User: What is the target, and where does the binder sit?

Expert: It is a DUF2442 domain-containing protein from Hyphomicrobiales. The binder, a nanobody, sits against several strands and neighbouring loops that mix acidic and hydrophobic side chains. All structures and outcomes here are computed predictions, untested by experiment.

User: These are the sequences, numbered sequentially without an antibody scheme.

Target: MTSLEFETEEMRPVKAWCTKGEVHVTLADGRTISAPLWWYPFLSGLDEDGLNDIELMYEGIWWSQADEGISVKSMFLGQKMPGAKEPERAA

Starting binder: EVQLVESGGGLVQPGGSLTLSCAASGSTFSIYTMAWYRQAPGKKRELVAGIDTDGITIYMDSVKGRFTISRDNAKNSVYLQMNSLRAEDTAVYYCAAWGLLTPVQLKRYWGQGTLVTVSS

Predicted complex (target, then binder):
Amino acid sequence: MTSLEFETEEMRPVKAWCTKGEVHVTLADGRTISAPLWWYPFLSGLDEDGLNDIELMYEGIWWSQADEGISVKSMFLGQKMPGAKEPERAA
Amino acid sequence: EVQLVESGGGLVQPGGSLTLSCAASGSTFSIYTMAWYRQAPGKKRELVAGIDTDGITIYMDSVKGRFTISRDNAKNSVYLQMNSLRAEDTAVYYCAAWGLLTPVQLKRYWGQGTLVTVSS
């Protein structure tokens, strides 16, 4: 029986993209994790092209047009940026 | 803020060796993941090698076995030892520092670049 331990290589992103309202990251171990874009207020000004212009980094992903990025570990742990505010649900 | 200064670039023959150095100042070096990127004319900048705060390294496939990244936290420096150099390694090499601004948010800082030319 093999226990899964999180190491830097296992959490290394190999693919990243955004869909409507979410960012998705596939890791080197084959898993895909997702998070709502509203977790990351610095993304609010990017259009679809900017949201999908993502550089894969050692520990995370980087949006060139925002000149900012997020850690994969924080996605895994469910951590939002300070100041993240859930949008109101459509009535 | 961290400032990065690369050195050690130059002209070298194919099969030769070169050591790049990157000195960091302005912030605590030990908290940064450090990396070398390179950009050849007409190409996008690409990750060459990285070393995290625990000393775990990663390399692009084409440089594995030829290049070695290392860090010296006491000297606030990162190095790239380049052996068995080839013409396709010709590029401007950039030092980069990655840090967590918060547990969620990354920041990246760039050096000015140092030119490596491999030609006979």

What holds them together?

Expert: Mostly the binder's CDR3, where V104 and L106 pair backbones with target S71 and G69, and K107 and R108 form salt bridges with target E68 and E55. This design is the first incumbent, the best so far, on which candidates are built.

User: Binder I56 has no steady contact, while L106 touches target G60, W62 and G69 through S71. Are I56M and L106Y predicted to sacrifice binding strength?

Expert: Yes, predicted strength falls. M56 reaches target T8 and Y58; Y106 hydrogen-bonds to target E59 but leaves G60 and W62. The ring may fit poorly, though either substitution could be responsible.

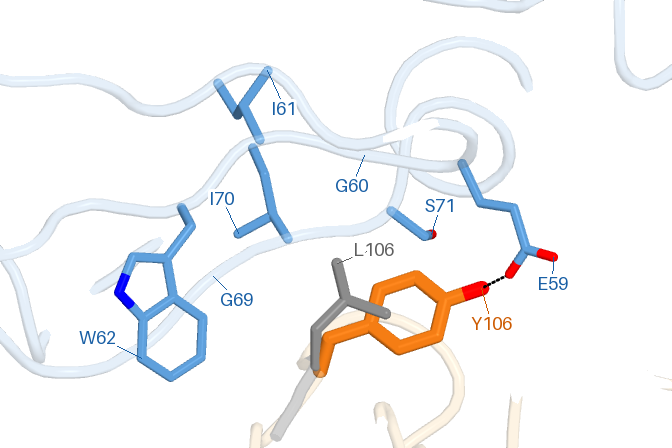
L106Y, old side chain gray and new orange, with target residues including E59, G60 and W62 in blue. Dashes in these pictures mark polar contacts in a single prediction; the description keeps to bonds found in a majority of the models.

User: Binder T33 hydrogen-bonds to target E59, and R108 contacts target E55 and W62. With T33N and R108N, is modelled binding tightened or loosened?

Expert: Tightened, by the look of the prediction, so both carry forward. N33 keeps the bond and adds target F6; N108 meets target M57 and hydrogen-bonds to W62. The pose shifts, and binder R45 takes over the E55 salt bridge. Neither substitution can be credited alone.

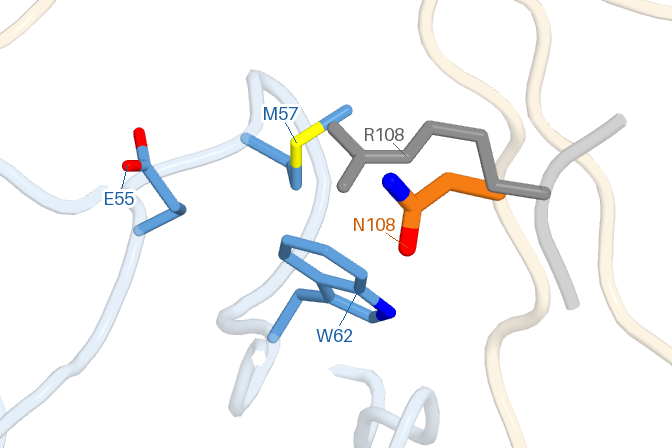
R108N with target E55, M57 and W62.

User: Binder G50 in CDR2 grazes target F6, and L100 grazes target L4 and S71. How would G50R and L100I change engagement?

Expert: They weaken predicted engagement. R50 forms a salt bridge with target E59, but I100 has no steady partner, and binder N33, D52 and I58 lose target F6. That loss may outweigh the charge pair.

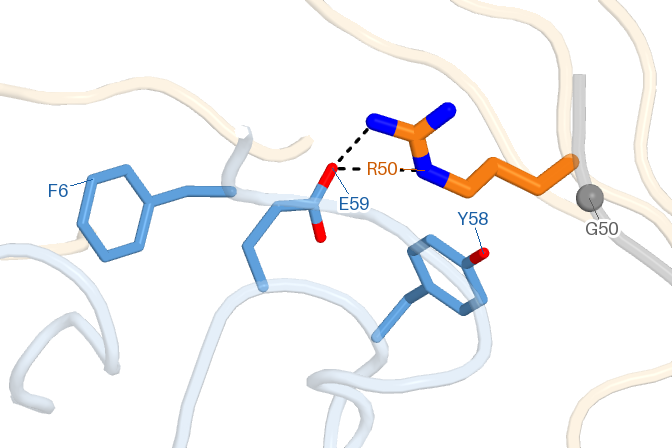
G50R with target F6, Y58 and E59.

User: Binder V104 nestles among target Y40, I70, S74, Q79 and M81. My colleague expects V104I with G50W to bind more poorly than the incumbent. Is that so?

Expert: Yes, far more poorly in the prediction. W50 hydrogen-bonds to target E59, but the pose shifts and F6 packing is lost. I104 loses target Y40, I70 and the S71 backbone bond. Crowding at either position is plausible.

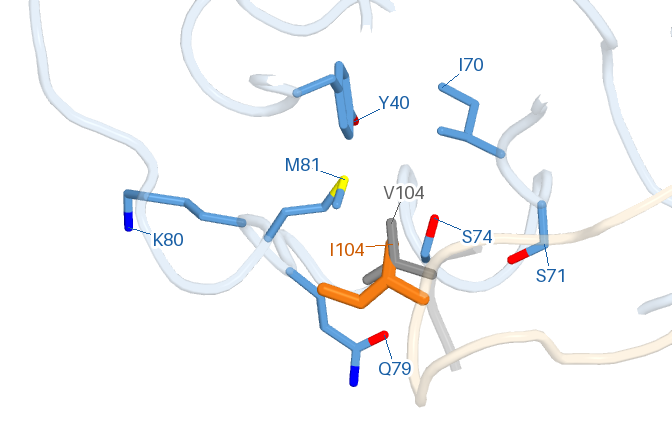
V104I with target Y40, I70, S71 and M81.

User: Binder I31 in CDR1 touches target M1, and V104 occupies that same pocket. We are choosing designs to keep: should I31Y with V104L bind worse?

Expert: Yes, it is predicted to be far worse. No reliable pose emerges, so contacts cannot explain why.

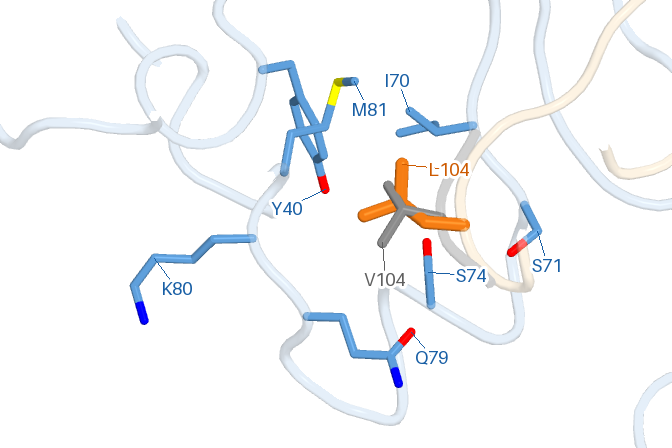
V104L with target Y40, I70 and M81.

User: Binder N33 contacts target F6 and E59; N108 contacts target M57 and W62. Do N33V and N108W sacrifice predicted strength?

Expert: Yes, computed strength drops. V33 touches target L4 and F6 but cannot hydrogen-bond to E59. W108 spreads onto target G60, I61 and G69, perhaps displacing binder L106, which loses G60 and G69.

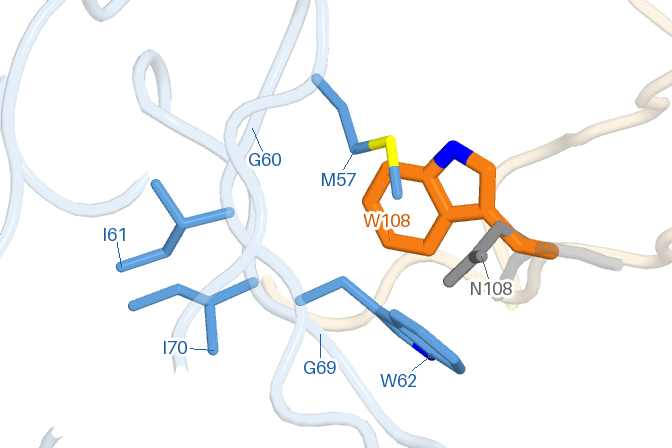
N108W with target M57, G60, W62 and G69.

User: With N33Y alone, replacing that partner of target F6 and E59, is modelled binding tightened or loosened?

Expert: Greatly loosened, the prediction suggests. The binder cannot be placed with confidence, so overcrowding by tyrosine is only a guess.

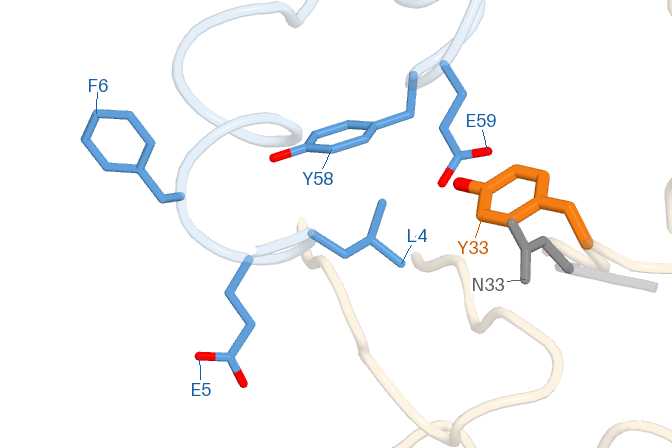
N33Y with target L4, F6 and E59.

User: In the binder's CDR2, D52 rests on target F6, and D54 lies near the like-charged target E5. How would D52N and D54E change engagement?

Expert: They weaken modelled engagement. Neither new residue holds a steady contact, and binder N33 and W98 also lose target F6, suggesting a looser hold on the target's N-terminal segment.

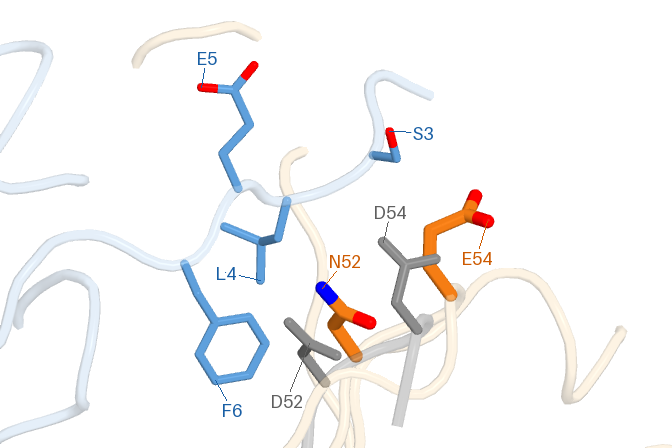
D52N and D54E with target E5 and F6.

User: Binder L106 lies against target G60, G69 and I70. Is my colleague right to expect poorer binding from L106M?

Expert: No, predicted binding is comparable, and the incumbent stays. M106 keeps the backbone bond and adds target M57 and S71. One aliphatic side chain apparently stands in for another.

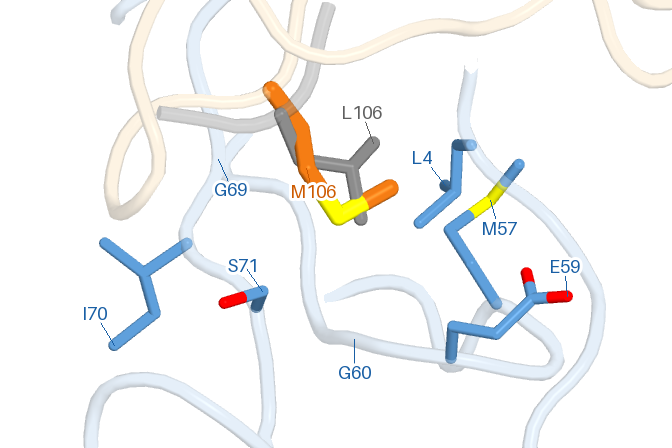
L106M with target M57, G69 and S71.

User: Binder N108 touches target M57 and hydrogen-bonds to W62. Should we expect N108W alone to bind worse than the incumbent?

Expert: Yes, it is predicted to. W108 touches both without the hydrogen bond, and binder L106 again loses target G60 and G69. The large ring probably disturbs its neighbour.

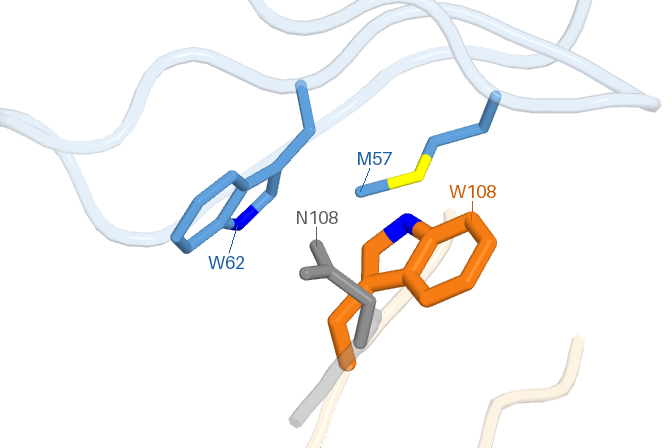
N108W with target M57 and W62.

User: Binder W98 in CDR3 touches target F6, M57 and Y58 and hydrogen-bonds to E59; L106 still meets target G60, G69 and I70. Does W98V with L106M sacrifice predicted strength?

Expert: No, predicted strength improves, and both join the incumbent. V98 meets target L4 and E59, M106 adds target M57, E59 and S71, and binder Y37 and D52 bond to the backbones of target Y58 and F6. Since L106M alone is neutral, the smaller residue at 98 probably permits better seating, perhaps with methionine's help.

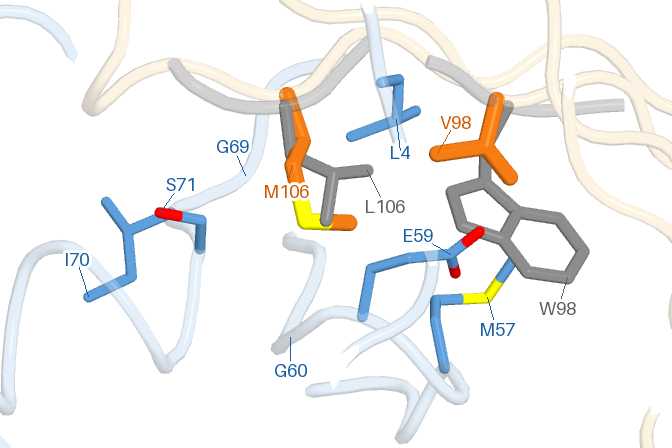
W98V and L106M with target L4, M57 and E59.

User: Binder N33 now contacts target L4, F6 and E59, and L100 touches target T2 and L4. With N33Y and L100T, is modelled binding tightened or loosened?

Expert: Sharply loosened, as modelled. Y33 touches target F6 and E59 without the hydrogen bond, and T100 has no lasting contact. Both losses may matter.

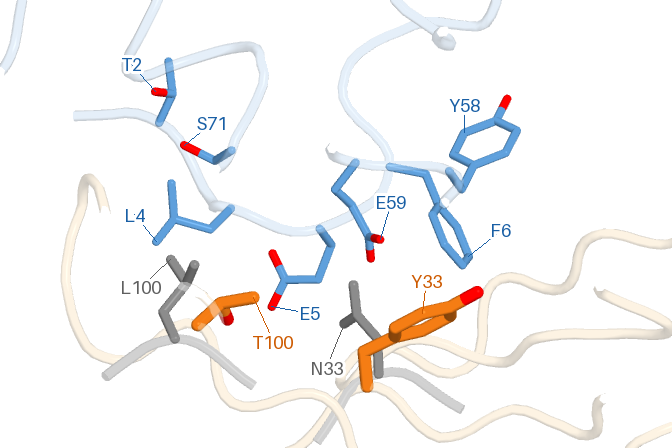
N33Y and L100T with target T2, L4, F6 and E59.

User: Binder M34 has no steady contact, while D52 touches target E5 and bonds to F6's backbone. How would M34T and D52V change engagement?

Expert: They greatly weaken predicted engagement. V52 only brushes target E7 and Y58, and its side chain cannot accept that bond. T34 remains out of contact but might unsettle the nanobody's core.

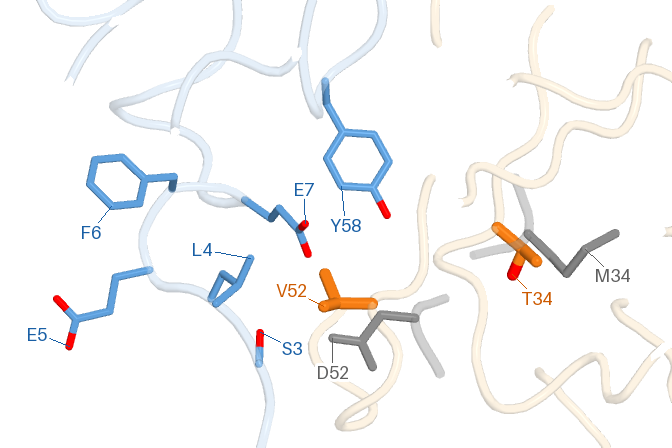
M34T and D52V with target E5, F6, E7 and Y58.

User: My colleague expects D52F, replacing the same partner of target E5 and F6, to bind more poorly. Do you agree?

Expert: Yes, the prediction supports your colleague. F52 lies against target E7 and Y58 instead, which apparently cannot repay the lost hydrogen bond and F6 packing.

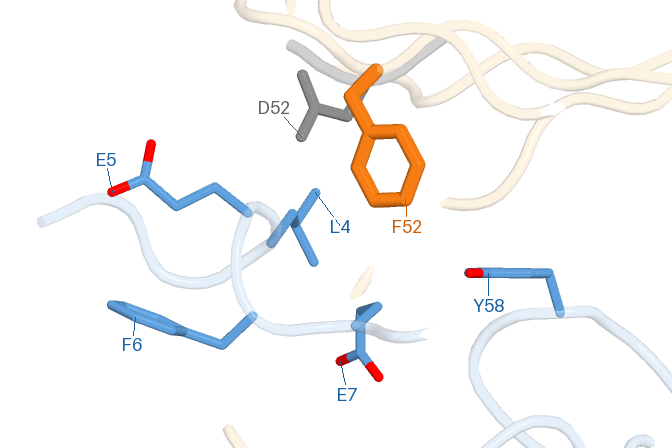
D52F with target F6, E7 and Y58.

User: Binder N33 and D52 hydrogen-bond to target E59 and F6, respectively. In deciding what to keep, should we expect N33I with D52N to bind worse?

Expert: Yes, far worse by prediction. I33 retains only target L4, which N52 merely grazes. Both bonds vanish, suggesting that similar size is not enough here.

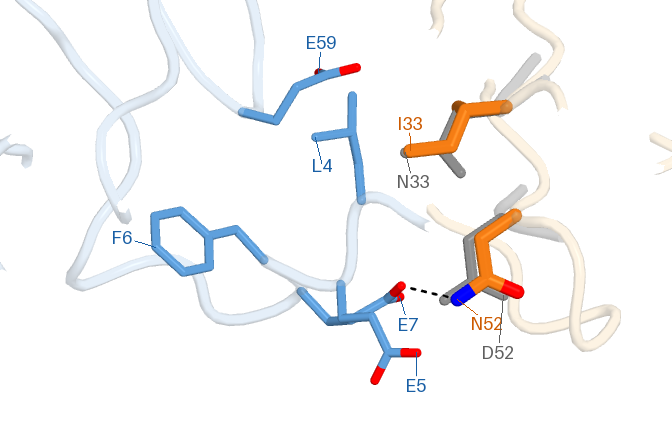
N33I and D52N with target L4, F6 and E59.

User: Binder M106 spans target M57, E59, G60 and G69 through S71. Does M106Q sacrifice predicted strength?

Expert: Yes, the computed loss is large. Q106 keeps the backbone bond but touches only target G69 and I70. A polar amide probably suits this hydrophobic patch poorly.

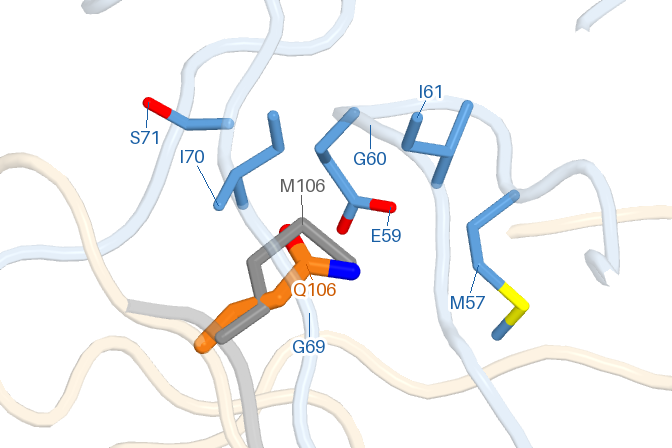
M106Q with target M57, G60, G69 and I70.

User: Binder N33 still contacts target L4, F6 and E59. With N33I alone, is modelled binding tightened or loosened?

Expert: Loosened, going by the prediction. I33 keeps only target F6, and the missing E59 bond likely matters. The drop is smaller than with D52N added, implying that aspartate at 52 also counts.

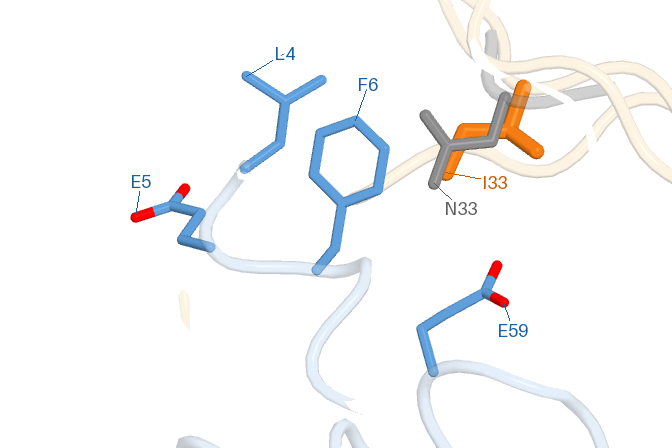
N33I with target L4, F6 and E59.

User: Binder N108 touches target M57 and W62, now without a hydrogen bond. How would N108V change engagement?

Expert: It strengthens predicted engagement, and this candidate becomes the incumbent. V108 has the same partners, while binder M106 trades target I70 and S71 for I61. Valine plausibly matches this nonpolar surface without tryptophan's bulk.

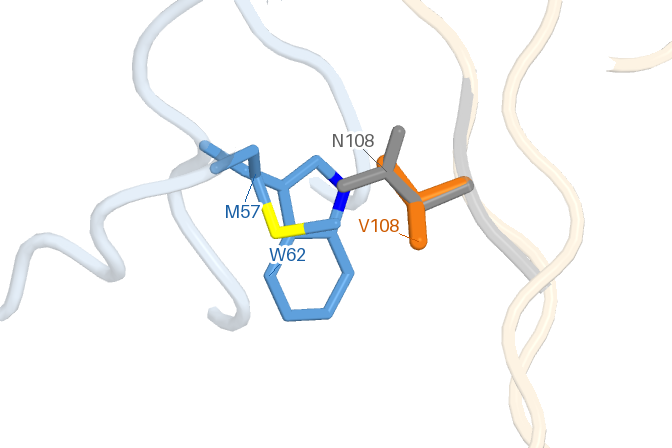
N108V with target M57 and W62.

User: Binder V98 rests against target E59, and L101 skims target E68. Is my colleague right to expect poorer binding from V98T with L101F?

Expert: Yes, predicted binding is poorer. T98 still meets target E59, and F101 finds no steady partner. Binder N33 loses target L4 and F6, and D52 loses its bond to the target backbone, so the harm may be indirect.

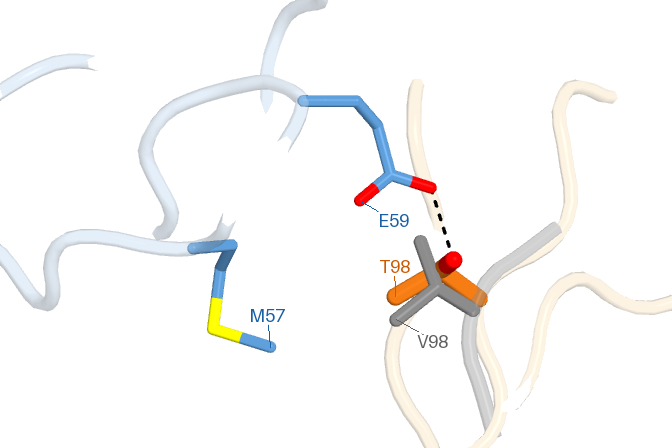
V98T with target M57 and E59.

User: Which candidate is best overall?

Expert: The one carrying T33N, W98V, L106M and R108V, predicted to bind far better than the start.

Its sequence: EVQLVESGGGLVQPGGSLTLSCAASGSTFSIYNMAWYRQAPGKKRELVAGIDTDGITIYMDSVKGRFTISRDNAKNSVYLQMNSLRAEDTAVYYCAAVGLLTPVQMKVYWGQGTLVTVSS

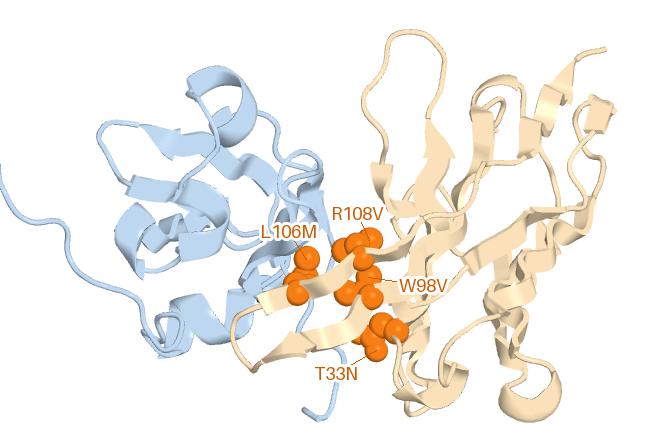
The final complex, target pale blue and binder pale orange, with side chains that differ from the start as orange spheres.

User: What does this target want from a binder?

Expert: The predictions favor CDR3 backbone pairing with target G69 and S71, supported by modest hydrophobic side chains: valine at binder 98, 104 and 108, and methionine or leucine at 106. They also favor binder N33 bonding to target E59 and binder D52 bonding to the backbone of target F6, with packing around F6 preserved.

They disfavor hydrophobic or aromatic replacements at binder 33 and 52, glutamine at 106 and tryptophan at 108. Enlarging binder G50 or V104 also looks risky, though that evidence comes only from paired substitutions.